# Fitting a Minibinder to a Periplasmic Heavy Metal Sensor

The surface that the binder covers is a largely helical patch of aromatic and aliphatic side chains, with several arginines and a stretch of loop. It belongs to a periplasmic heavy metal sensor from Acidobacteriota, and the sequence used may be a single domain of that protein. All structures and outcomes described here are computed, not measured.

Target sequence: MSPTSRRGWLAVMLLLAMTVSARAQSFGFPWWRDAQFQKDLSLTNDQSARIDTVFQATISLLRQKRQELDQQEAELSRLIAANADEATVVRQVDKVEGVRASLNKHRTLMLLRMRQVLSPDQRVKLNKLYEERQKDQKDKATDKKRPDNMQGSEE

Starting binder, a 66-residue minibinder: SDLQFMKMLLEMMYMDAEEALKAAKDDDDDDDDDGGDEIEFILEQLDFYADEKAHMERLQKALDSQ

In silico complex, binder last:
């Protein structure tokens, strides 16, 4: 159960890079590394690297904050089980919610910083590519809904 | 409009994470367990992105209601 998990994520990243670059309908993970998206957006190597730097820094921070959140939630649980006084429990709730708010803030900041790397024309193109991907995803979901149950009774 | 663009970026990353999760689960070529920590990391990203998406939708509703 324990050992090779760090090597596992390396293998997943390599596998994703290979499979995504070969697939016409697959998006690269993340989208700024996908060769087709880079071409369609005219994304420069500098822009892709800046977006990736924002992403990697944010993910590292989120992992640290997630560990802090888990610790603060565990402390809240201990205080409740120990019948700590209300003021103590309320202060711990504030700490938990503060960490949760910090997580949401940094995710939003990541999105803002990524948007700021793109030119206005690139933002328009990316929105079009998103709409195409979203439509394609909805078409696949509709196919899964099994039209053979086609309204069994039609008034 | 700028809030909608940031929501779009979040949704694209969410879709990227879902595709990566499918690829990791459907891939049986690595018996070295590449699944445990990577899958858990991807699920964590999906959970956090879903919370932020809900927050942006509440903000959008408040702006539209005023």
């Amino acid at each position: 159960m324990s050992p090779t998990s760090r090597r596992g994520w390396l293998a997943v990243m390599l596998l994703l890079a290979m499979t995504v670059s070969a697939r016409a309908q697959s998006f690269g993970f993340p989208w700024w590394r996908d060769a087709q998206f880079q071409k369609d957006l005219s994304l420069t190597n500098d822009q892709s690297a800046r977006i990736d730097t924002v992403f990697q820094a944010t993910i590292s921070l989120l992992r640290q904050k997630r560990q802090e959140l888990d610790q603060q939630e565990a402390e809240l649980s201990r205080l409740i089980a120990a019948n700590a006084d209300e003021a103590t429990v309320v202060r711990q709730v504030d700490k938990v919610e503060g960490v949760r708010a910090s997580l949401n803030k940094h995710r939003t900041l990541m999105l803002l910083r990524m948007r700021q790397v793109l030119s206005p024309d690139q933002r328009v193109k990316l929105n079009k590519l998103y709409e195409e991907r979203q439509k394609d995803q909805k078409d696949k979901a509709t196919d899964k809904k099994r039209p053979d149950n086609m309204q069994g009774s039609e008034e | 409009s700028d809030l909608q663009f940031m929501k779009m970026l979040l949704e694209m990353m969410y879709m990227d994470a879902e595709e990566a999760l499918k690829a990791a689960k459907d891939d049986d070529d690595d018996d070295d367990d590449d699944g445990g920590d990577e899958i858990e990391f991807i699920l964590e990203q999906l959970d956090f992105y879903a919370d932020e998406k809900a927050h942006m939708e509440r903000l959008q509703k408040a702006l539209d209601s005023q």

The binder's first helix makes most of the initial contacts, laying F5, L9, M12 and M13 along a target surface that includes W31, L111, R115 and L126. Its second helix reaches target I59, R63 and R107. Each candidate mutates the running best, initially the starting binder, and is compared with it.

## 1. D2E and E52T

Together, D2E and E52T are predicted to improve binding. In the first helix, binder E2 keeps the aspartate's salt bridge to target R115. In the second, E52 only grazes target N104, whereas T52 rests against target R107. The binder also shifts, bringing its E44 into a salt bridge with target R63 and its H55 against target N104. Neither mutation can be credited alone, and both enter the running best.

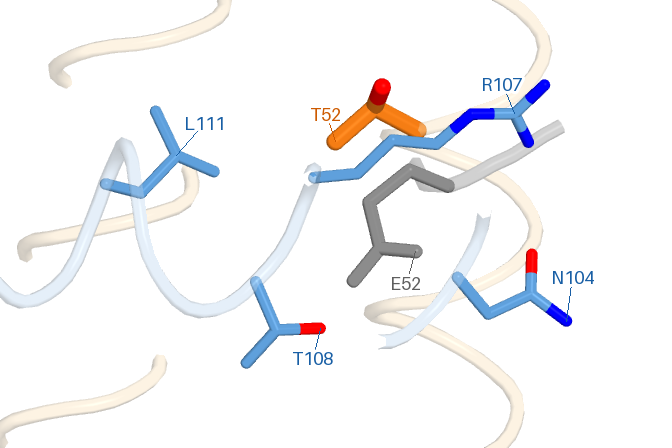
E52T near target N104, R107, T108 and L111, with the old side chain gray, the new one orange and target residues blue. These views use one predicted model apiece and draw its polar contacts as dashes; a bond that most other predictions lack is treated as absent in the text.

## 2. E19M and F41I

Predicted affinity holds about level with E19M and F41I. Methionine gives up binder E19's salt bridge to target R133, and isoleucine loses the contacts of binder F41 with target R23, F27 and R63. The pose shifts and adds contacts elsewhere, including binder M8 with target N127, which may offset these losses. The running best is unchanged.

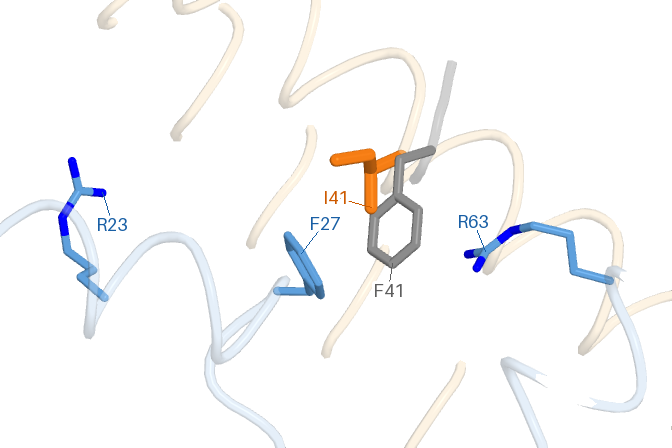
F41I with target R23, F27 and R63.

## 3. D16N and E44I

The pair D16N and E44I is expected to hurt binding severely. Binder D16 lies against target F29 and P30, hydrogen-bonds to the backbone of target W31 and forms a salt bridge with target R133. Binder E44 pairs with target R63. Removing both negative charges plausibly weakens the hold of both helices, but the candidate cannot be placed reliably, so its new contacts are unknown. It is discarded.

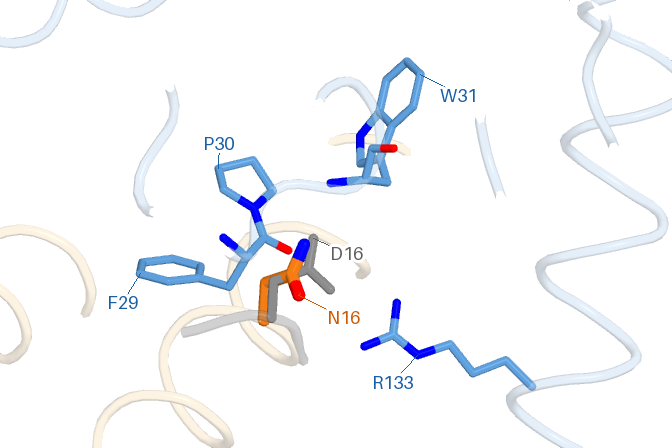
D16N laid onto the earlier design's pose, with target F29, P30, W31 and R133.

## 4. M12F and D37K

M12F with D37K is expected to enhance affinity. Binder M12 sits among target W31, F37, L126 and Y130, and phenylalanine keeps these neighbors while also reaching target L129. A broad, rigid ring probably suits such aromatic surroundings. Binder D37 only brushes target R23, and K37 has no lasting contact. Position 12 is therefore the likelier source of the gain, although the pose shifts and the mutations are not separated. Both are carried forward.

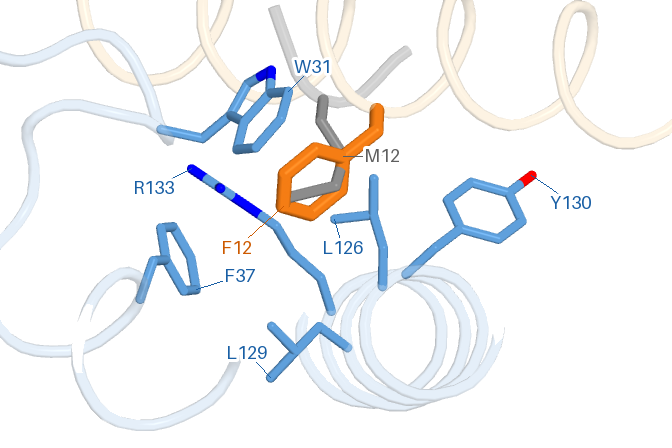
M12F among target W31, F37, L126, L129, Y130 and R133.

## 5. Q45L

Predicted affinity rises sharply with Q45L. In the binder's second helix, glutamine hydrogen-bonds to target R107, whereas leucine nestles against target F29, F55 and I59. Because this mutation stands alone, the gain can be assigned to it. Burying a nonpolar side chain in this hydrophobic cluster appears to be worth much more than the lost hydrogen bond. L45 joins the running best.

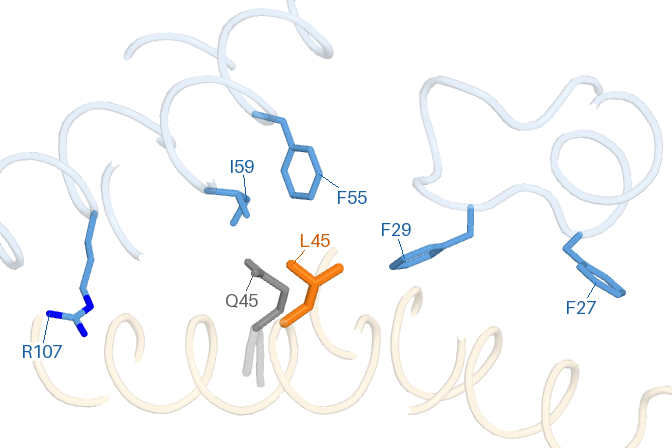
Q45L with target F27, F29, F55, I59 and R107.

## 6. M15Q and E38R

M15Q and E38R leave predicted binding essentially unchanged. Binder M15 lies along target Y130, R133, Q134 and Q137. Glutamine touches less of this partly polar surface, but stays against R133 and hydrogen-bonds to Q134, apparently an even trade. At binder position 38, arginine exchanges a glancing contact with target F27 for a hydrogen bond to target S26. Neither mutation is kept from this candidate.

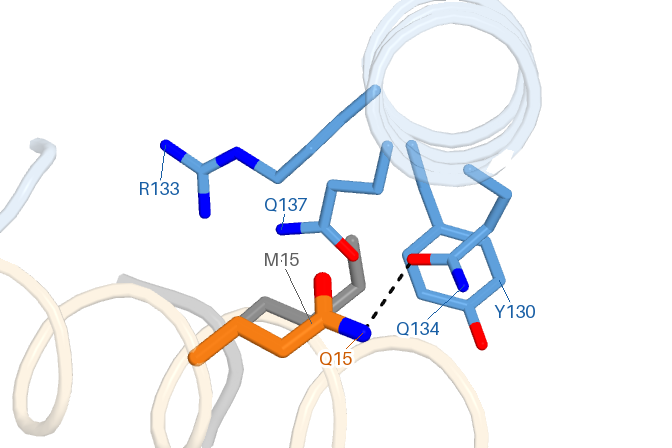
M15Q beside target Y130, R133, Q134 and Q137.

## 7. F5A and L10D

Combining F5A and L10D is predicted to impair binding greatly. Binder F5 covers target R115, L118 and R123, and binder L10 meets target L111. No trustworthy placement emerges for the candidate. Alanine would remove most of a large contact surface, and aspartate would put a charge beside a leucine, so either could be responsible. The running best retains F5 and L10.

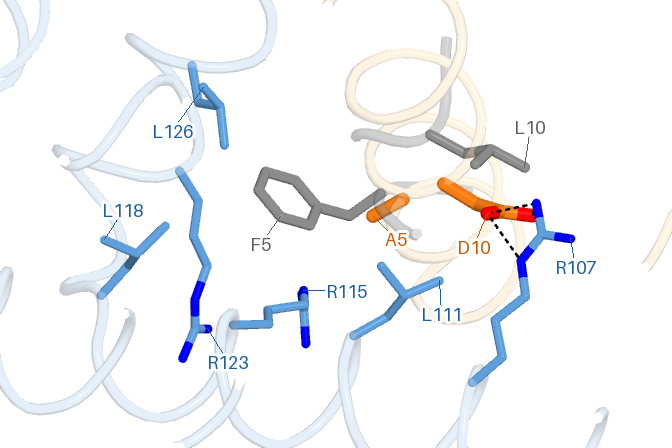
F5A and L10D with target R107, L111, R115, L118, R123 and L126.

## 8. M15Q and D51E

Little change in affinity is expected from M15Q with D51E. Binder Q15 again touches target R133 and hydrogen-bonds to target Q134. Binder D51 forms a salt bridge with target R107, and the longer glutamate reaches target R66 as well. The added ion pair brings no evident advantage, and the running best stands.

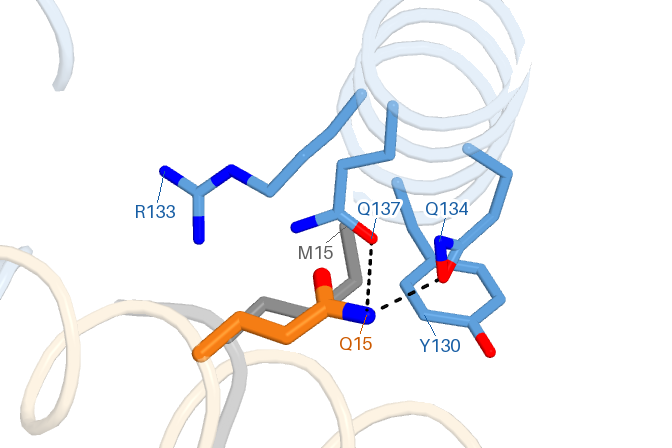
M15Q with target Y130, R133, Q134 and Q137.

## 9. M6L and M15Q

With M6L and M15Q, predicted affinity stays much the same. Binder M6 contacts target L111 and L112, while leucine contacts target L111 and R115, preserving a nonpolar side chain at this spot. Binder Q15 keeps only its hydrogen bond to target Q134. Some neighboring contacts lapse, including binder F5 with target L118, without apparent cost. The candidate is not adopted.

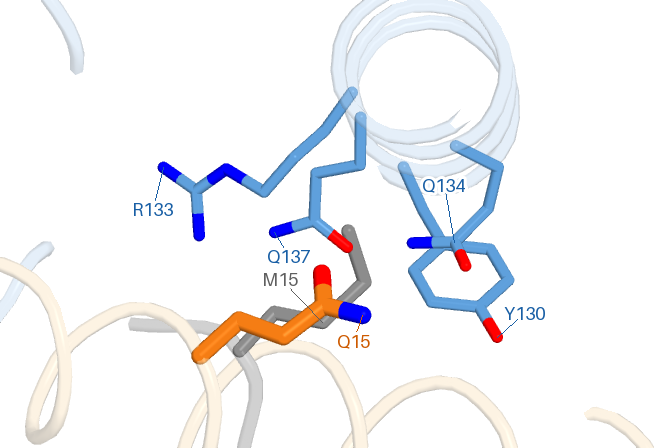
M15Q near target Y130, R133, Q134 and Q137.

## 10. M15Q and D34E

M15Q paired with D34E is expected neither to help nor to hurt. Binder position 34 makes no persistent contact with either acid. Binder Q15 now hydrogen-bonds to target R133 and Q134, while binder E19 loses its salt bridge to R133. Similar results with different partner mutations suggest that glutamine and methionine serve about equally at position 15. The running best keeps M15 and D34.

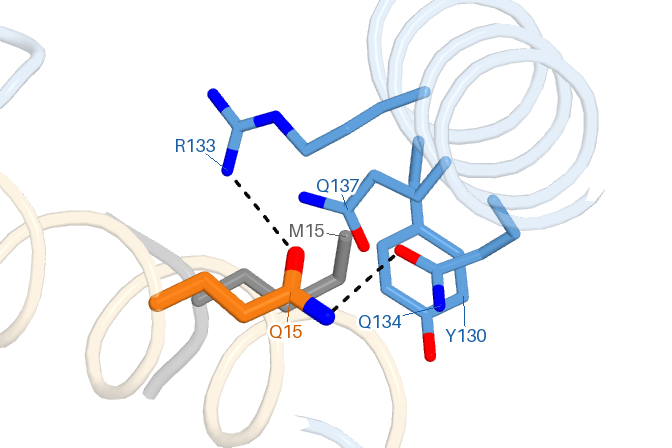
M15Q alongside target Y130, R133, Q134 and Q137.

## 11. E38R and F48M

E38R and F48M together are expected to help binding. Binder R38 has no stable target contact here, and M48 touches the same target residues as the phenylalanine: I59, L62 and R63. The new contacts lie farther along the second helix, where binder Y49 meets target F55, and binder H55 reaches the backbone of target N104 and leans on target R107. A slimmer, flexible methionine may let this helix seat better, though its effect is not isolated. Both mutations pass into the running best.

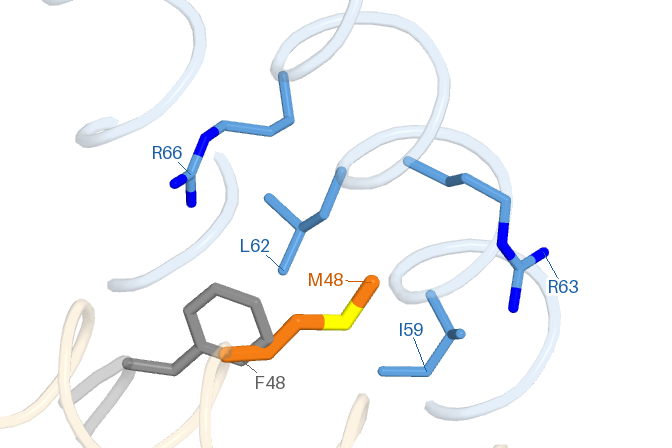
F48M with target I59, L62, R63 and R66.

## 12. D16Q and Y49M

Predicted affinity falls steeply with D16Q and Y49M. The mutations replace binder D16, which grips the target's F29–W31 segment, and binder Y49, whose ring meets target F55. The resulting complex is too uncertain to show new contacts. Position 16 is again implicated, but the lost aromatic ring may also matter. Both mutations are dropped.

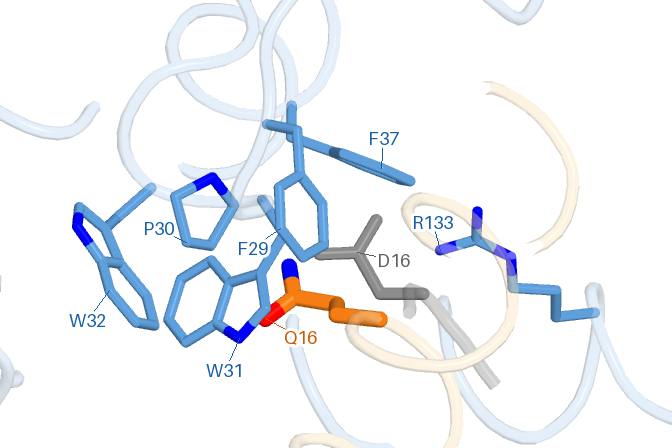
D16Q laid onto the earlier design's pose, with target F29, P30, W31, W32, F37 and R133.

## 13. D16N and H55F

D16N with H55F is expected to reduce affinity substantially. Binder N16 still hydrogen-bonds to the backbone of target W31 and adds a bond to that of target G28. Binder H55, however, hydrogen-bonds to target N104 and T108, which a phenylalanine side chain cannot do, and its replacement merely skims T108. The pose shifts, and binder M48 leaves target I59 and R63. Losing histidine's polar anchor is a plausible cause, as is losing the charge at position 16. The running best is retained.

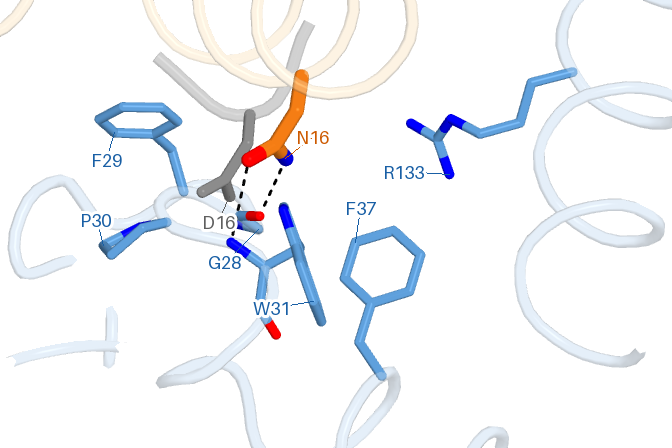
D16N with target G28, F29, P30, W31, F37 and R133.

## 14. L9E and A17I

L9E and A17I are predicted to impair binding badly. Binder L9 sits among target W31, L111 and M114, and the small binder A17 lies against target F29. Glutamate would bring a charge into a nonpolar pocket, while isoleucine might crowd F29. With no dependable model of the complex, both explanations remain conjectures. Neither mutation is kept.

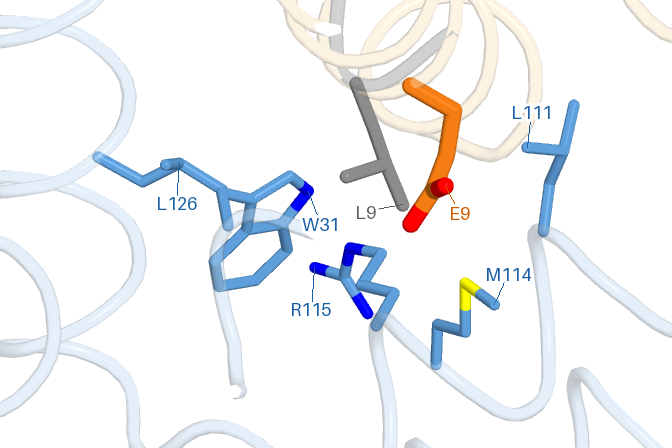
L9E laid onto the earlier design's pose, with target W31, L111, M114, R115 and L126.

## 15. K7N and D51E

No appreciable change in binding is predicted for K7N with D51E. Binder position 7 has no consistent target contact before or after. Binder E51 once more bridges target R66 and R107, where aspartate reaches only R107. The extra salt bridge may be worth little because water competes for charged groups at a protein surface. The running best stays as it is.

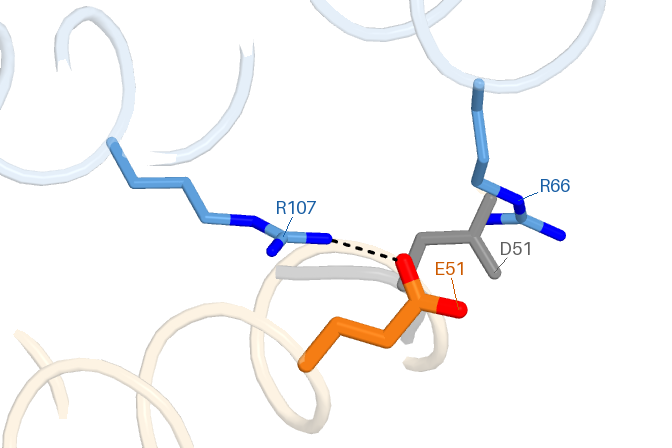
D51E with target R66 and R107.

## 16. E11K and D16Q

E11K together with D16Q is expected to hurt binding. Binder K11 touches target Y130 as the glutamate does, and Q16 preserves the aspartate's contacts, including the hydrogen bond to the target W31 backbone. Elsewhere, binder F12 loses target L129, and binder M13 loses target M110. The local contacts do not explain the decline, though both mutations make the binder more positive opposite an arginine-rich surface. The candidate is set aside.

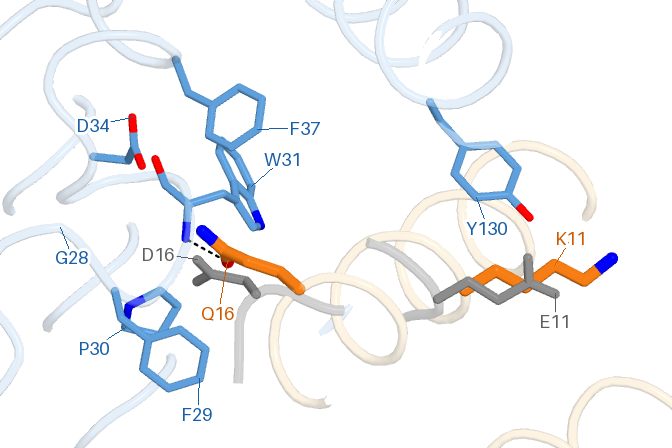
D16Q and E11K with target G28, F29, P30, W31, D34, F37 and Y130.

## 17. D47E and M48W

Predicted affinity falls with D47E and M48W. Binder E47 gains a salt bridge to target R66, which the aspartate lacks. Binder W48 keeps target I59 and L62, loses R63, and spreads to target F55, T58, R107 and M110. Yet the contacts that binder Y49 and H55 gained in candidate 11 disappear. As with phenylalanine, a bulky ring at position 48 may hinder the seating of the helix. The running best keeps D47 and M48.

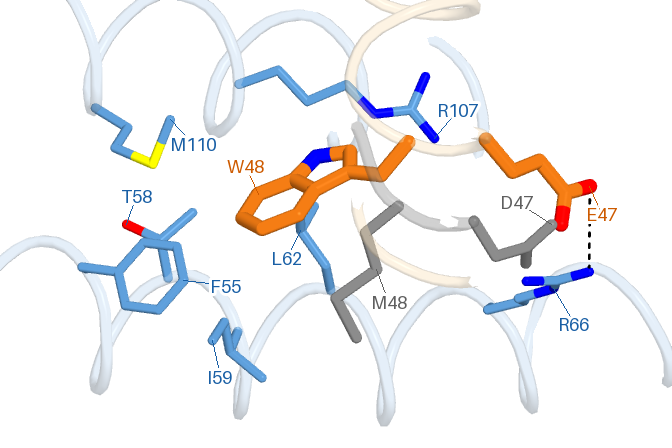
M48W and D47E with target F55, T58, I59, L62, R66, R107 and M110.

## 18. K7Y and M15V

The combination of K7Y and M15V is expected to reduce affinity greatly. Binder position 7 remains out of regular contact, while V15 loses methionine's hold on target Y130, R133 and Q134. Binder Y49 and H55 also lose contacts. Unlike glutamine, valine is short and β-branched, so it may both fail to reach the target and weaken the helix. A contribution from K7Y cannot be excluded, and neither mutation is adopted.

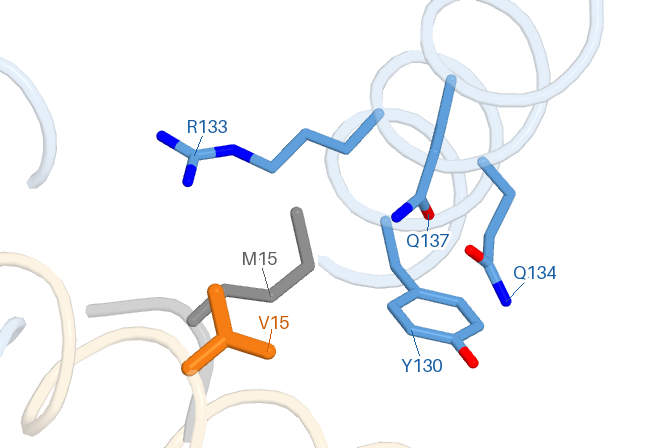
M15V with target Y130, R133, Q134 and Q137.

## The resulting design

The best design overall is candidate 11, which carries D2E, M12F, D37K, E38R, Q45L, F48M and E52T. It is predicted to bind far better than the starting binder, and its interface is modelled with confidence.

Final binder: SELQFMKMLLEFMYMDAEEALKAAKDDDDDDDDDGGKRIEFILELLDMYADTKAHMERLQKALDSQ

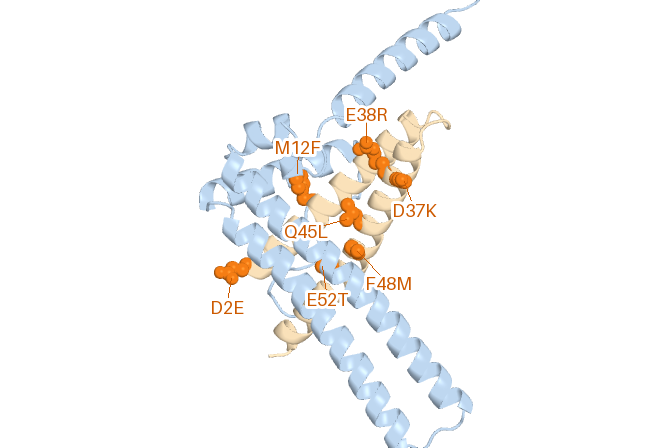
The whole final complex, with the target pale blue, the binder pale orange and side chains that differ from the start as orange spheres.

## What this target wants from a binder

On the binder's first helix, the predictions favor a nonpolar face built from F5, M6, L9, L10, F12 and M13, with the ring at position 12 among the target's aromatics. Position 15 appears to need reach, supplied by either methionine or glutamine. Aspartate is favored at position 16, beside the target W31 backbone: every candidate replacing it is predicted to bind worse, although each carries a second mutation.

On the second helix, the clearest predicted gain comes from leucine at position 45, against target F29, F55 and I59. The models also favor flexible methionine at 48 and hydrogen-bonding histidine at 55, with acids at 44 and 51 facing target R63 and R107.

The predictions argue against charges at binder positions 9 and 10, small or short side chains at 5 and 15, and a bulky ring at 48, though all these cautions come from paired mutations. Extra salt bridges to target R66 bring no predicted benefit in the candidates that form them.